The target is a Swt1-like HEPN domain-containing protein from Bacillaceae.

Target sequence: MNTTEFMKEAYGVLYEIETGLRQYIELTMKTTYGVGWFIKAPLTMKYKPYTKHFDNFDYHELISMLRAYSCFDDIPKGVYSQLLMTVPTRNKIAHCKIVNEAEKVELQDTYKLLLKYISLPDEIIS

Starting minibinder sequence: NDEELREELEDVAFWFDEAARELREAGARDASSYREIAEALIMAAPYFKSPIAREVHYNKLKQLLKSSGVLSDEEIEELLEEFRRVVQQ

Predicted complex (target, then binder):
């Protein structure tokens, strides 16, 4: 596998993690706080209000939300820690720096772990 | 000060941009969704210290509710009165 193909695969895994996490957070927050959740949730917690759109939250900001609100308490601290460990790898990819095999495997393992909490296969044969 | 006012006016504008986005994503054309967003915007009102920013916030809320097409004048006035009450705390 050449470097370009390797980096495209690493980016693809990161894309799945980041978009999946964003979708999961948005759905969970809407369920908990309703329409207006982005305004209401920080005020309810007595946090500083958000000053940029949720679509513009960076990867580390999404990860931080998992510890900011009790609706995410079902996510183990170890999952949060493993997501944080991928931030340097994510930043390398964002700056077009080459990641190594261990960093790509870290992303793949993180994605597999995250899927246990943000979506499950639902294939039932009756 | 002038910098604090500028920041508060920017935050008010942001709140209403966010409200519009959430209504679009919900596919909301019903009274319930407009009331939910109005309650969130009312909850946000005491955050701003400037009388100017609070007046802009009030007027933008009034415009949002009047433009909804799904709230009666009575429902709109109830929400605007709640805004006034929350700001007076």
């Amino acid at each position: 596998m050449n470097t370009t193909e390797f980096m495209k695969e690493a980016y693809g895994v990161l894309y799945e993690i980041e978009t999946g996490l964003r979708q999961y957070i948005e759905l969970t927050m809407k369920t908990t706080y309703g329409v207006g959740w982005f305004i209401k949730a920080p005020l309810t917690m007595k946090y500083k209000p958000y000053t940029k759109h949720f679509d513009n939250f960076d990867y580390h900001e999404l990860i931080s939300m998992l510890r900011a609100y009790s609706c995410f308490d079902d996510i183990p601290k170890g999952v949060y820690s493993q997501l944080l460990m991928t931030v340097p790898t994510r930043n390398k990819i964002a700056h077009c720096k080459i990641v190594n095999e261990a960093e790509k495997v870290e992303l793949q393992d993180t994605y597999k772990l995250l899927l246990k909490y943000i979506s499950l296969p639902d294939e039932i044969i009756s | 000060n002038d910098e604090e006012l500028r920041e508060e006016l920017e935050d008010v504008a942001f709140w209403f941009d966010e409200a519009a986005r959430e209504l679009r994503e919900a596919g909301a054309r019903d009274a319930s969704s407009y009331r939910e967003i109005a309650e969130a915007l009312i909850m946000a009102a005491p955050y701003f210290k400037s009388p100017i920013a609070r007046e802009v916030h009030y007027n933008k809320l009034k415009q949002l509710l009047k433009s909804s097409g799904v709230l009666s004048d009575e429902e709109i006035e109830e929400l605007l009165e709640e805004f006034r009450r929350v700001v007076q705390q």

All structures and effects on binding described here are computational predictions, not measurements.

With glycine in place of the binder's Ala38, the predicted affinity is probably no different. Neither residue, in the second helix, makes a lasting contact with the target, so the lost methyl group has no evident role at the interface. The starting design remains the running best.

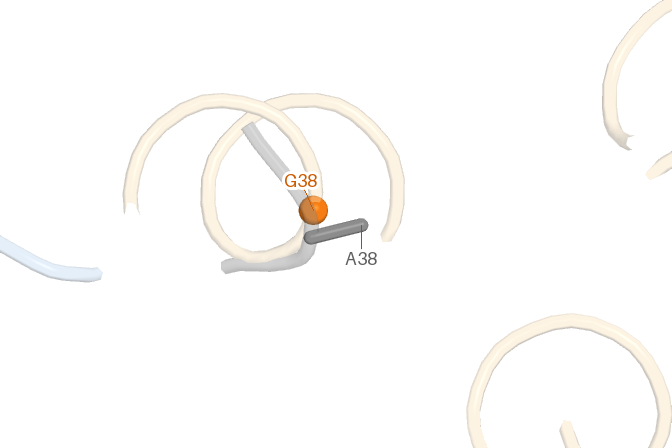
Glycine in place of Ala38, with no target residue near enough to draw; close-ups show old side chains in gray, new ones in orange and target residues in blue. The close-ups each come from a single predicted structure, whose polar contacts are dashed; the text follows the consensus of the predictions, so the two can differ.

Alanine in place of Glu18, threonine in place of Ser33 and arginine in place of Tyr47 together leave the binder about equally potent in the prediction. In the first helix, Glu18 rests on target Phe38 and hydrogen-bonds to target His53, whereas alanine only grazes them. Binder Asp17 picks up a hydrogen bond to His53, which may compensate. Residue 33 stays marginal, and Arg47 keeps the contact with target Pro49 while adding Leu43. None is retained.

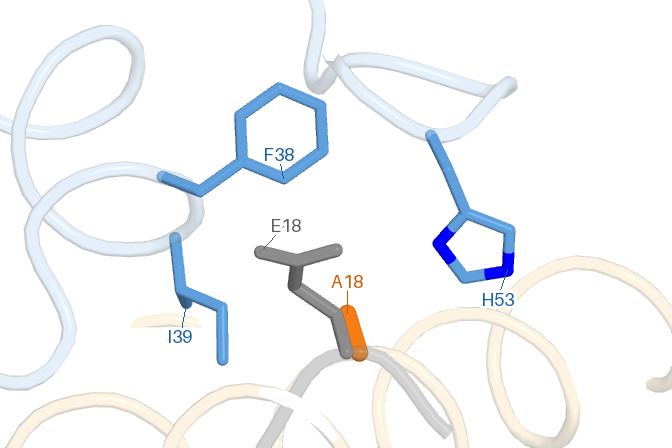
Alanine in place of Glu18, with target Phe38, Ile39 and His53.

For proline in place of Ala40, glutamine in place of Met43 and leucine in place of Lys62, the computed verdict is detrimental, and the mutant is dropped. Pro40 still meets target Ile39 and Lys40, but polar Gln43 gives up methionine's packing against target Leu43 and Thr44. Residue 62 lies outside the interface. Lost nonpolar contact and proline's strain on the second helix are both plausible causes.

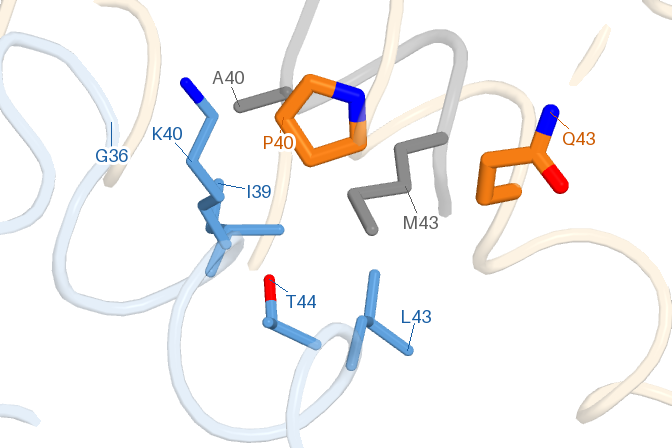
Proline in place of Ala40 and glutamine in place of Met43, with target Gly36, Ile39, Lys40, Leu43 and Thr44.

Tyrosine in place of Phe14 brings a predicted loss in complex formation and is not kept. Phenylalanine, on the first helix, lies against target Phe38 and the loop from Tyr50 to His53. Tyrosine gains hydrogen bonds to the backbone of Lys52 and His53 but loses Phe38 and Tyr50. The new bonds apparently do not repay the cost of fitting a hydroxyl group here.

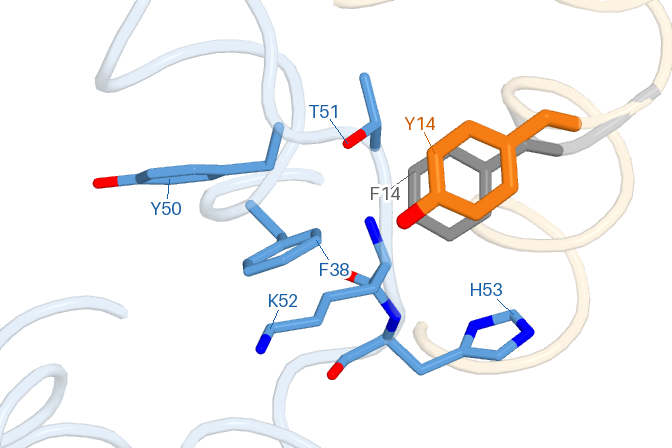
Tyrosine in place of Phe14, with target Phe38 and Tyr50 to His53.

When the binder carries asparagine in place of Ala40, its modelled affinity falls. Asparagine keeps the contacts with target Ile39 and Lys40 and adds a hydrogen bond to the Gly36 backbone. However, binder Glu22 and Glu36 lose their bonds to the backbone of target Trp37 and Val35, respectively. The larger side chain may disturb the fit along this stretch, and alanine stays.

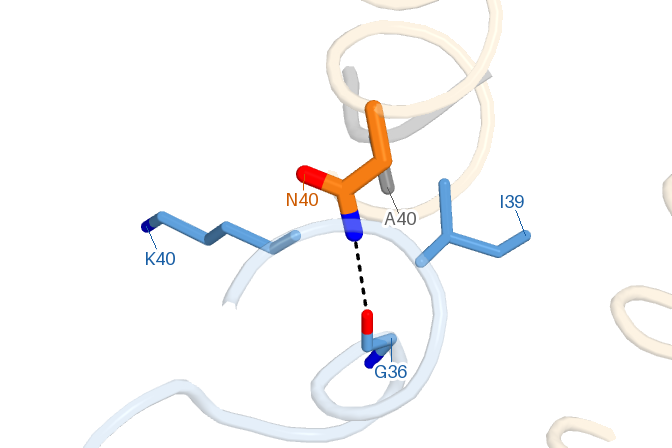
Asparagine in place of Ala40, with target Gly36, Ile39 and Lys40.

Tyrosine in place of Glu25, isoleucine in place of Glu36 and methionine in place of Ala40 probably cause a large loss in predicted affinity. The mutant cannot be placed reliably on the target, so its contacts are unknown. It removes a charge near target Glu26 and Asp55, but also sacrifices the hydrogen bond from binder Glu36 to target Val35 and enlarges residue 40. No single mutation can be blamed, and all are discarded.

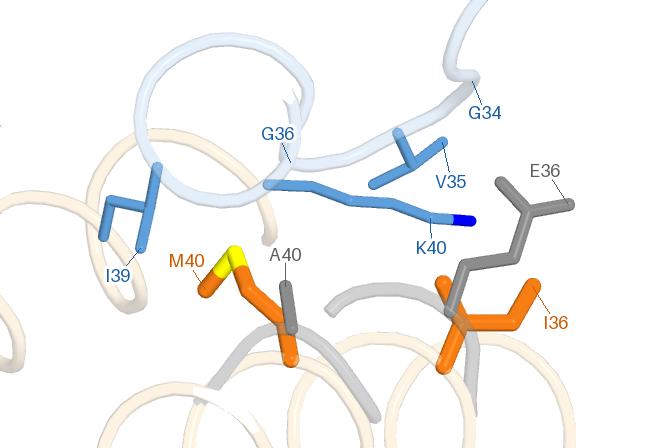
Methionine in place of Ala40 and isoleucine in place of Glu36, with target Gly34, Val35, Gly36, Ile39 and Lys40.

Leucine in place of Phe14 renders the binder more potent in the prediction, and this mutant becomes the running best. Leucine retains target Thr51, Lys52 and His53 while giving up Phe38 and Tyr50. Binder Asp17 and Glu18 now lean on His53, and binder Trp15 hydrogen-bonds to the Tyr50 backbone. A smaller, still nonpolar side chain may let the first helix settle better against the loop.

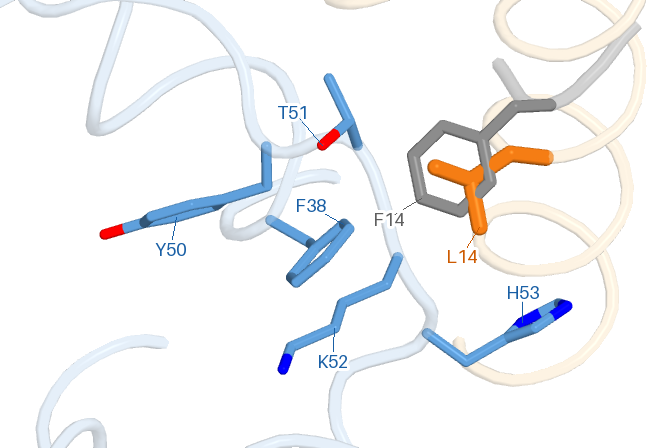
Leucine in place of Phe14, with target Phe38 and Tyr50 to His53.

Leucine in place of Asp11, valine in place of Glu18 and methionine in place of Ile37 are jointly computed to be beneficial, and all enter the running best. Asp11 only brushes target Thr51, whereas leucine packs against Pro49. Val18 keeps target Phe38 but drops glutamate's hydrogen bonds to His53 and the Phe54 backbone. Met37 extends its contact from target Val35 to Gly36, and binder Trp15 reaches target Leu43. Better nonpolar packing seems to outweigh the lost polar bonds, including a salt bridge from binder Arg21 to target Glu26, though the credit cannot be divided.

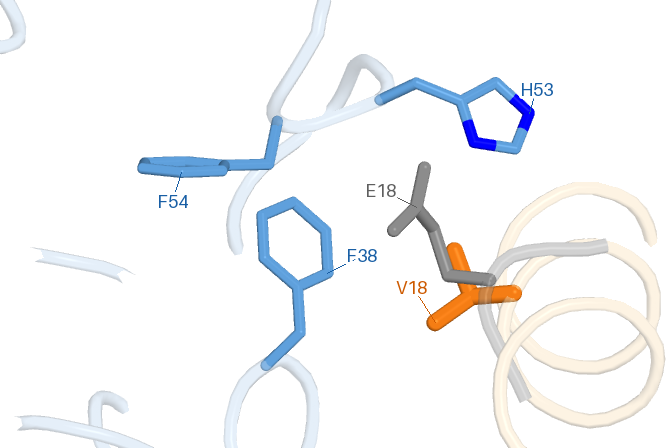
Valine in place of Glu18, with target Phe38, His53 and Phe54.

Histidine in place of the binder's Tyr47 makes no predicted difference to complex formation and is not adopted. Either ring lies against target Pro49, so this second-helix position does not appear to need tyrosine in particular. Binder Trp15 loses its contact with target Leu43 without evident cost.

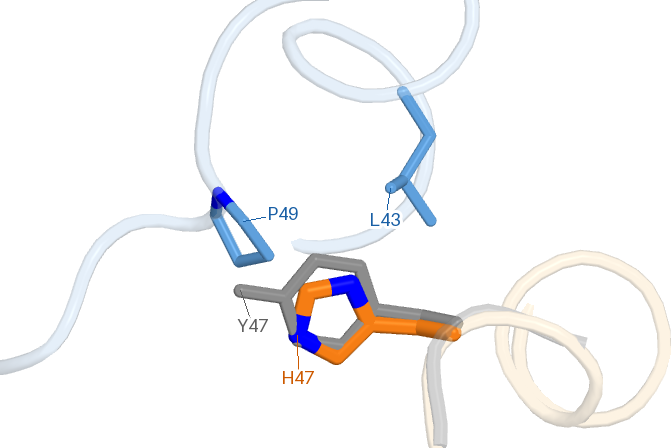
Histidine in place of Tyr47, with target Leu43 and Pro49.

With threonine in place of Tyr47, the modelled affinity holds steady. The short side chain only skims target Leu43 and Pro49, and binder Trp15 again parts from Leu43. Even the ring seems dispensable, suggesting that residue 47 contributes little. The running best keeps tyrosine.

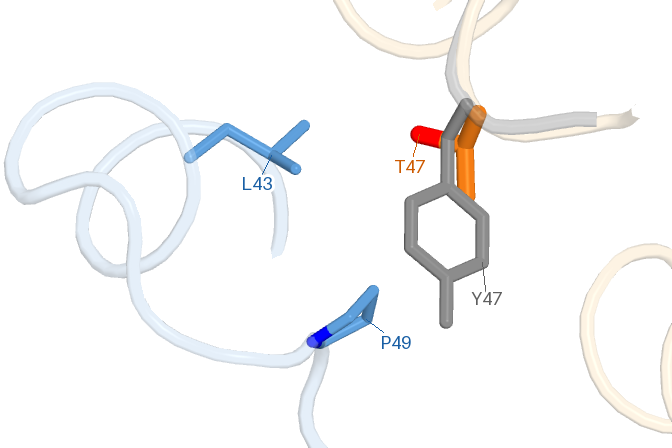
Threonine in place of Tyr47, with target Leu43 and Pro49.

Serine in place of Leu14 probably means a loss in predicted affinity, and leucine stays. The packing against target Thr51, Lys52 and His53 dwindles to a faint touch on Thr51. Serine is presumably too small and polar to cover the loop, and a new contact between binder Ala40 and target Ile39 does not make up for it.

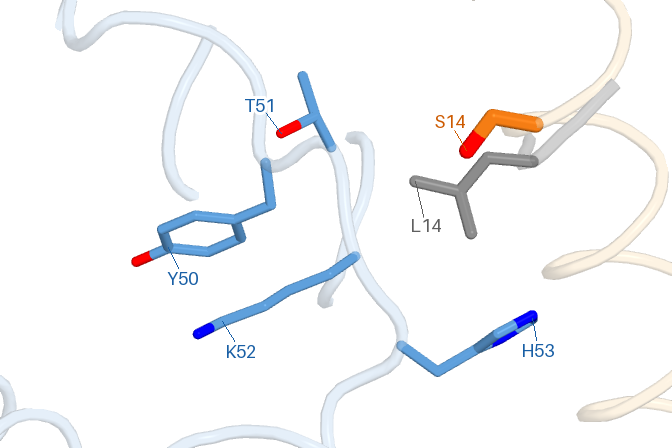
Serine in place of Leu14, with target Tyr50 to His53.

Glutamine in place of Glu22 is expected to make the binder neither more nor less potent, and is not carried forward. Glutamate, on the first helix, hydrogen-bonds to the backbone of target Gly36, while glutamine sits loosely near Glu26, Lys30, Val35 and Trp37. Neither the bond nor the charge appears important.

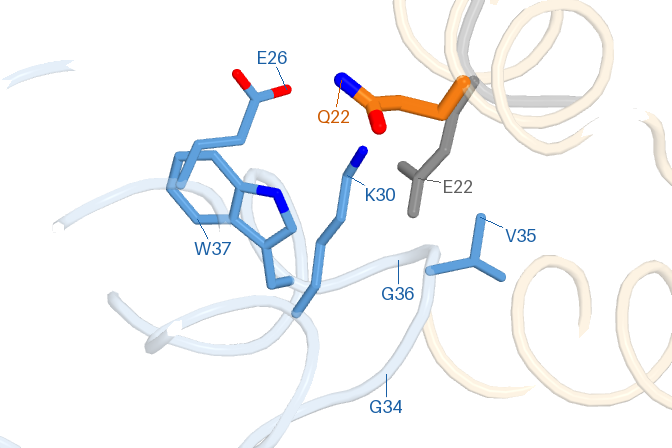
Glutamine in place of Glu22, with target Glu26, Lys30 and Gly34 to Trp37.

The combination of tyrosine in place of Arg21, aspartate in place of Glu36 and isoleucine in place of Tyr47 is computed to be inconsequential. Tyr21 takes over arginine's packing on target His53. The shorter Asp36 still touches target Val35 but no longer bonds to its backbone, and Ile47 meets target Leu43 instead of Pro49. These positions seem tolerant, although opposing effects could cancel. The running best is unchanged.

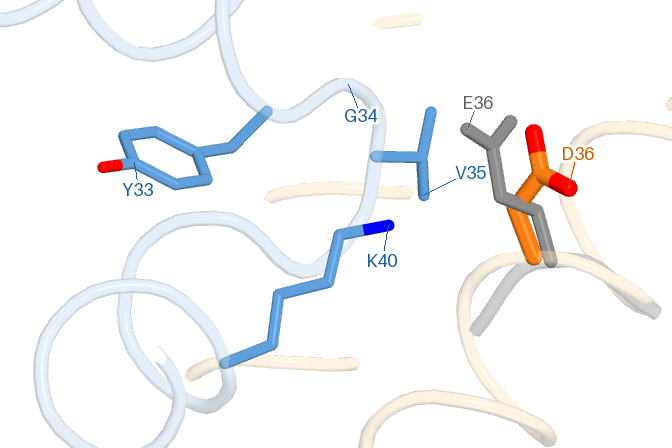
Aspartate in place of Glu36, with target Tyr33, Gly34, Val35 and Lys40.

Phenylalanine in place of Met43 yields a predicted gain in complex formation and joins the running best. Both side chains extend from the second helix onto target Lys40, Leu43 and Thr44, so the contacts alone do not explain the gain. A broad, rigid ring may cover this patch of target helix better than a flexible chain does.

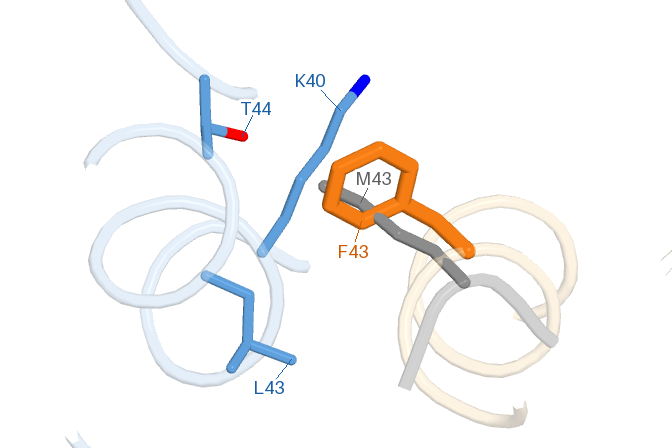
Phenylalanine in place of Met43, with target Lys40, Leu43 and Thr44.

When leucine stands in place of Asp17, the computed affinity stays level. Aspartate packs against target His53 and hydrogen-bonds to it, whereas leucine scarcely reaches it. A new salt bridge between binder Arg21 and target Asp55 may offset the loss. Aspartate is retained.

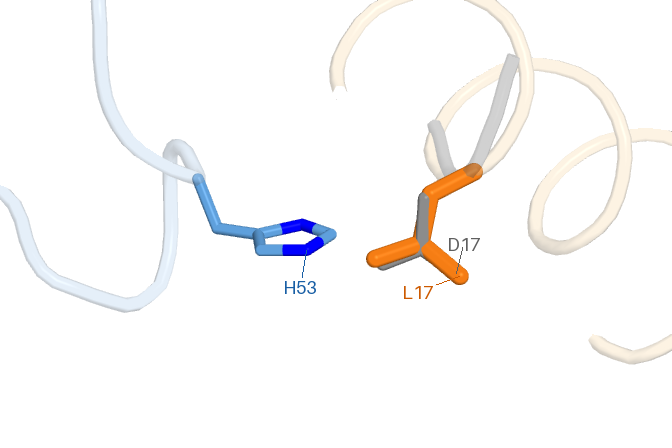
Leucine in place of Asp17, with target His53.

Valine in place of Arg21, isoleucine in place of Met37 and leucine in place of Phe43 probably lower the predicted affinity, and none is kept. Val21 no longer reaches target His53, and binder Asp17 loses its hold there too. Ile37 keeps target Val35 but not Gly36, while Leu43 keeps target Lys40 but not target Leu43 or Thr44. Each shorter side chain covers less of the target, so the loss may be shared.

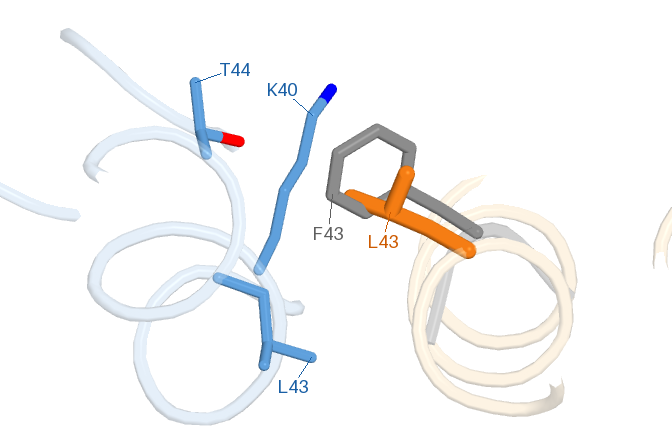
Leucine in place of Phe43, with target Lys40, Leu43 and Thr44.

Lysine in place of Leu14 renders the binder less potent in the model and is set aside. Like serine, it keeps only a glancing contact with target Thr51 and leaves Lys52 and His53. Length evidently cannot substitute for nonpolar bulk, and a positive charge may be unwelcome near Lys52.

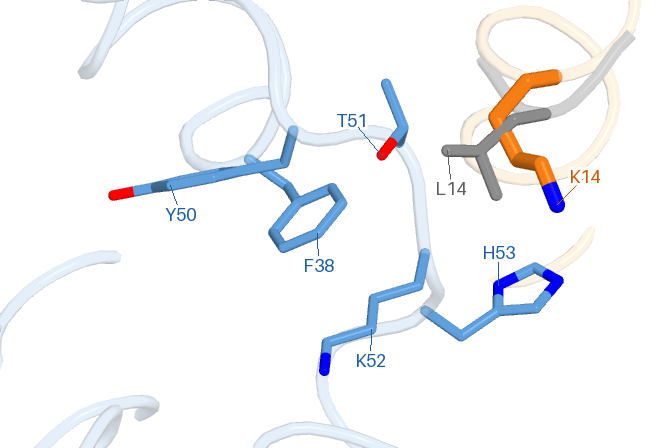
Lysine in place of Leu14, with target Phe38 and Tyr50 to His53.

For valine in place of Glu22, the computed verdict is neutral, and glutamate stays. In the current running best, Glu22 forms a salt bridge with target Lys30 but also lies near the negatively charged target Glu26. Valine gives up both and just brushes target Val35. The attraction and repulsion may roughly cancel, or simply matter little.

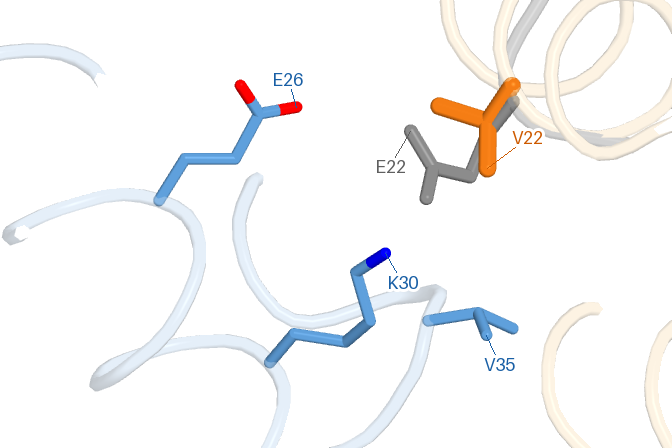
Valine in place of Glu22, with target Glu26, Lys30 and Val35.

Tryptophan in place of Ala44 brings a large predicted loss in complex formation and is discarded. Alanine, on the second helix, only grazes target Ile39 and Leu43. Tryptophan presses against both, adds Pro42 and Pro49, and hydrogen-bonds to the Ile39 backbone. Meanwhile, binder Trp15 loses target Leu43 and binder Glu22 loses its salt bridge. Despite its added contacts, the bulky ring probably crowds the interface and displaces a better arrangement.

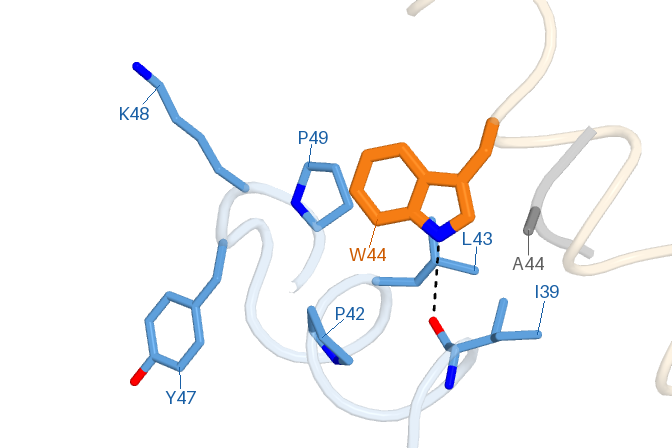
Tryptophan in place of Ala44, with target Ile39, Pro42, Leu43, Tyr47, Lys48 and Pro49.

The best design overall carries leucine in place of Asp11, leucine in place of Phe14, valine in place of Glu18, methionine in place of Ile37 and phenylalanine in place of Met43. Its interface is modelled with confidence, and it is predicted to bind far better than the starting design.

Final sequence: NDEELREELELVALWFDVAARELREAGARDASSYREMAEALIFAAPYFKSPIAREVHYNKLKQLLKSSGVLSDEEIEELLEEFRRVVQQ

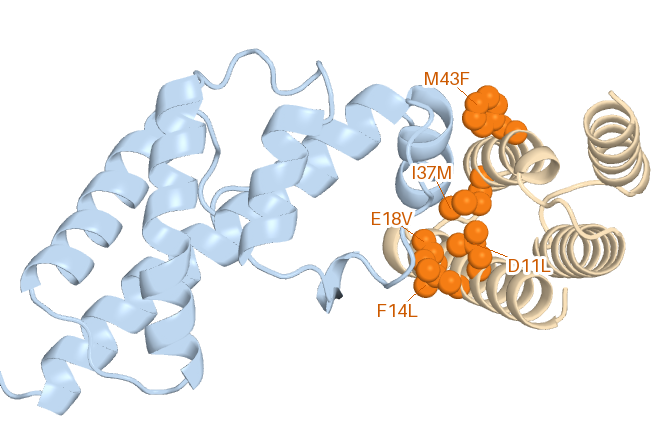
The final complex, with the target in pale blue, the binder in pale orange and side chains that differ from the start as orange spheres.

Against this target, the predictions favor well-fitted nonpolar side chains on the binder's first two helices. The clearest preferences are leucine at position 14, against target Thr51 to His53, and phenylalanine at 43, against target Lys40, Leu43 and Thr44. Binder Leu11, Val18 and Met37 are favored as a group, covering target Pro49, Phe38 and the Val35 and Gly36 loop, respectively. Binder Trp15 and Leu41 pack against target Ile39 in both the starting and final designs, or in the case of Trp15 come to do so from an initial contact with Pro49, but neither is tested by mutation. Binder positions 17, 22 and 47 tolerate varied chemistry.

The predictions disfavor polar or charged residues at position 14 and bulk at 44, and they suggest keeping alanine at 40. Glutamine and leucine at 43 appear only in combined mutants that fare worse. Extra hydrogen bonds, as with Tyr14, Asn40 and Trp44, bring no predicted benefit when the surrounding fit appears to suffer.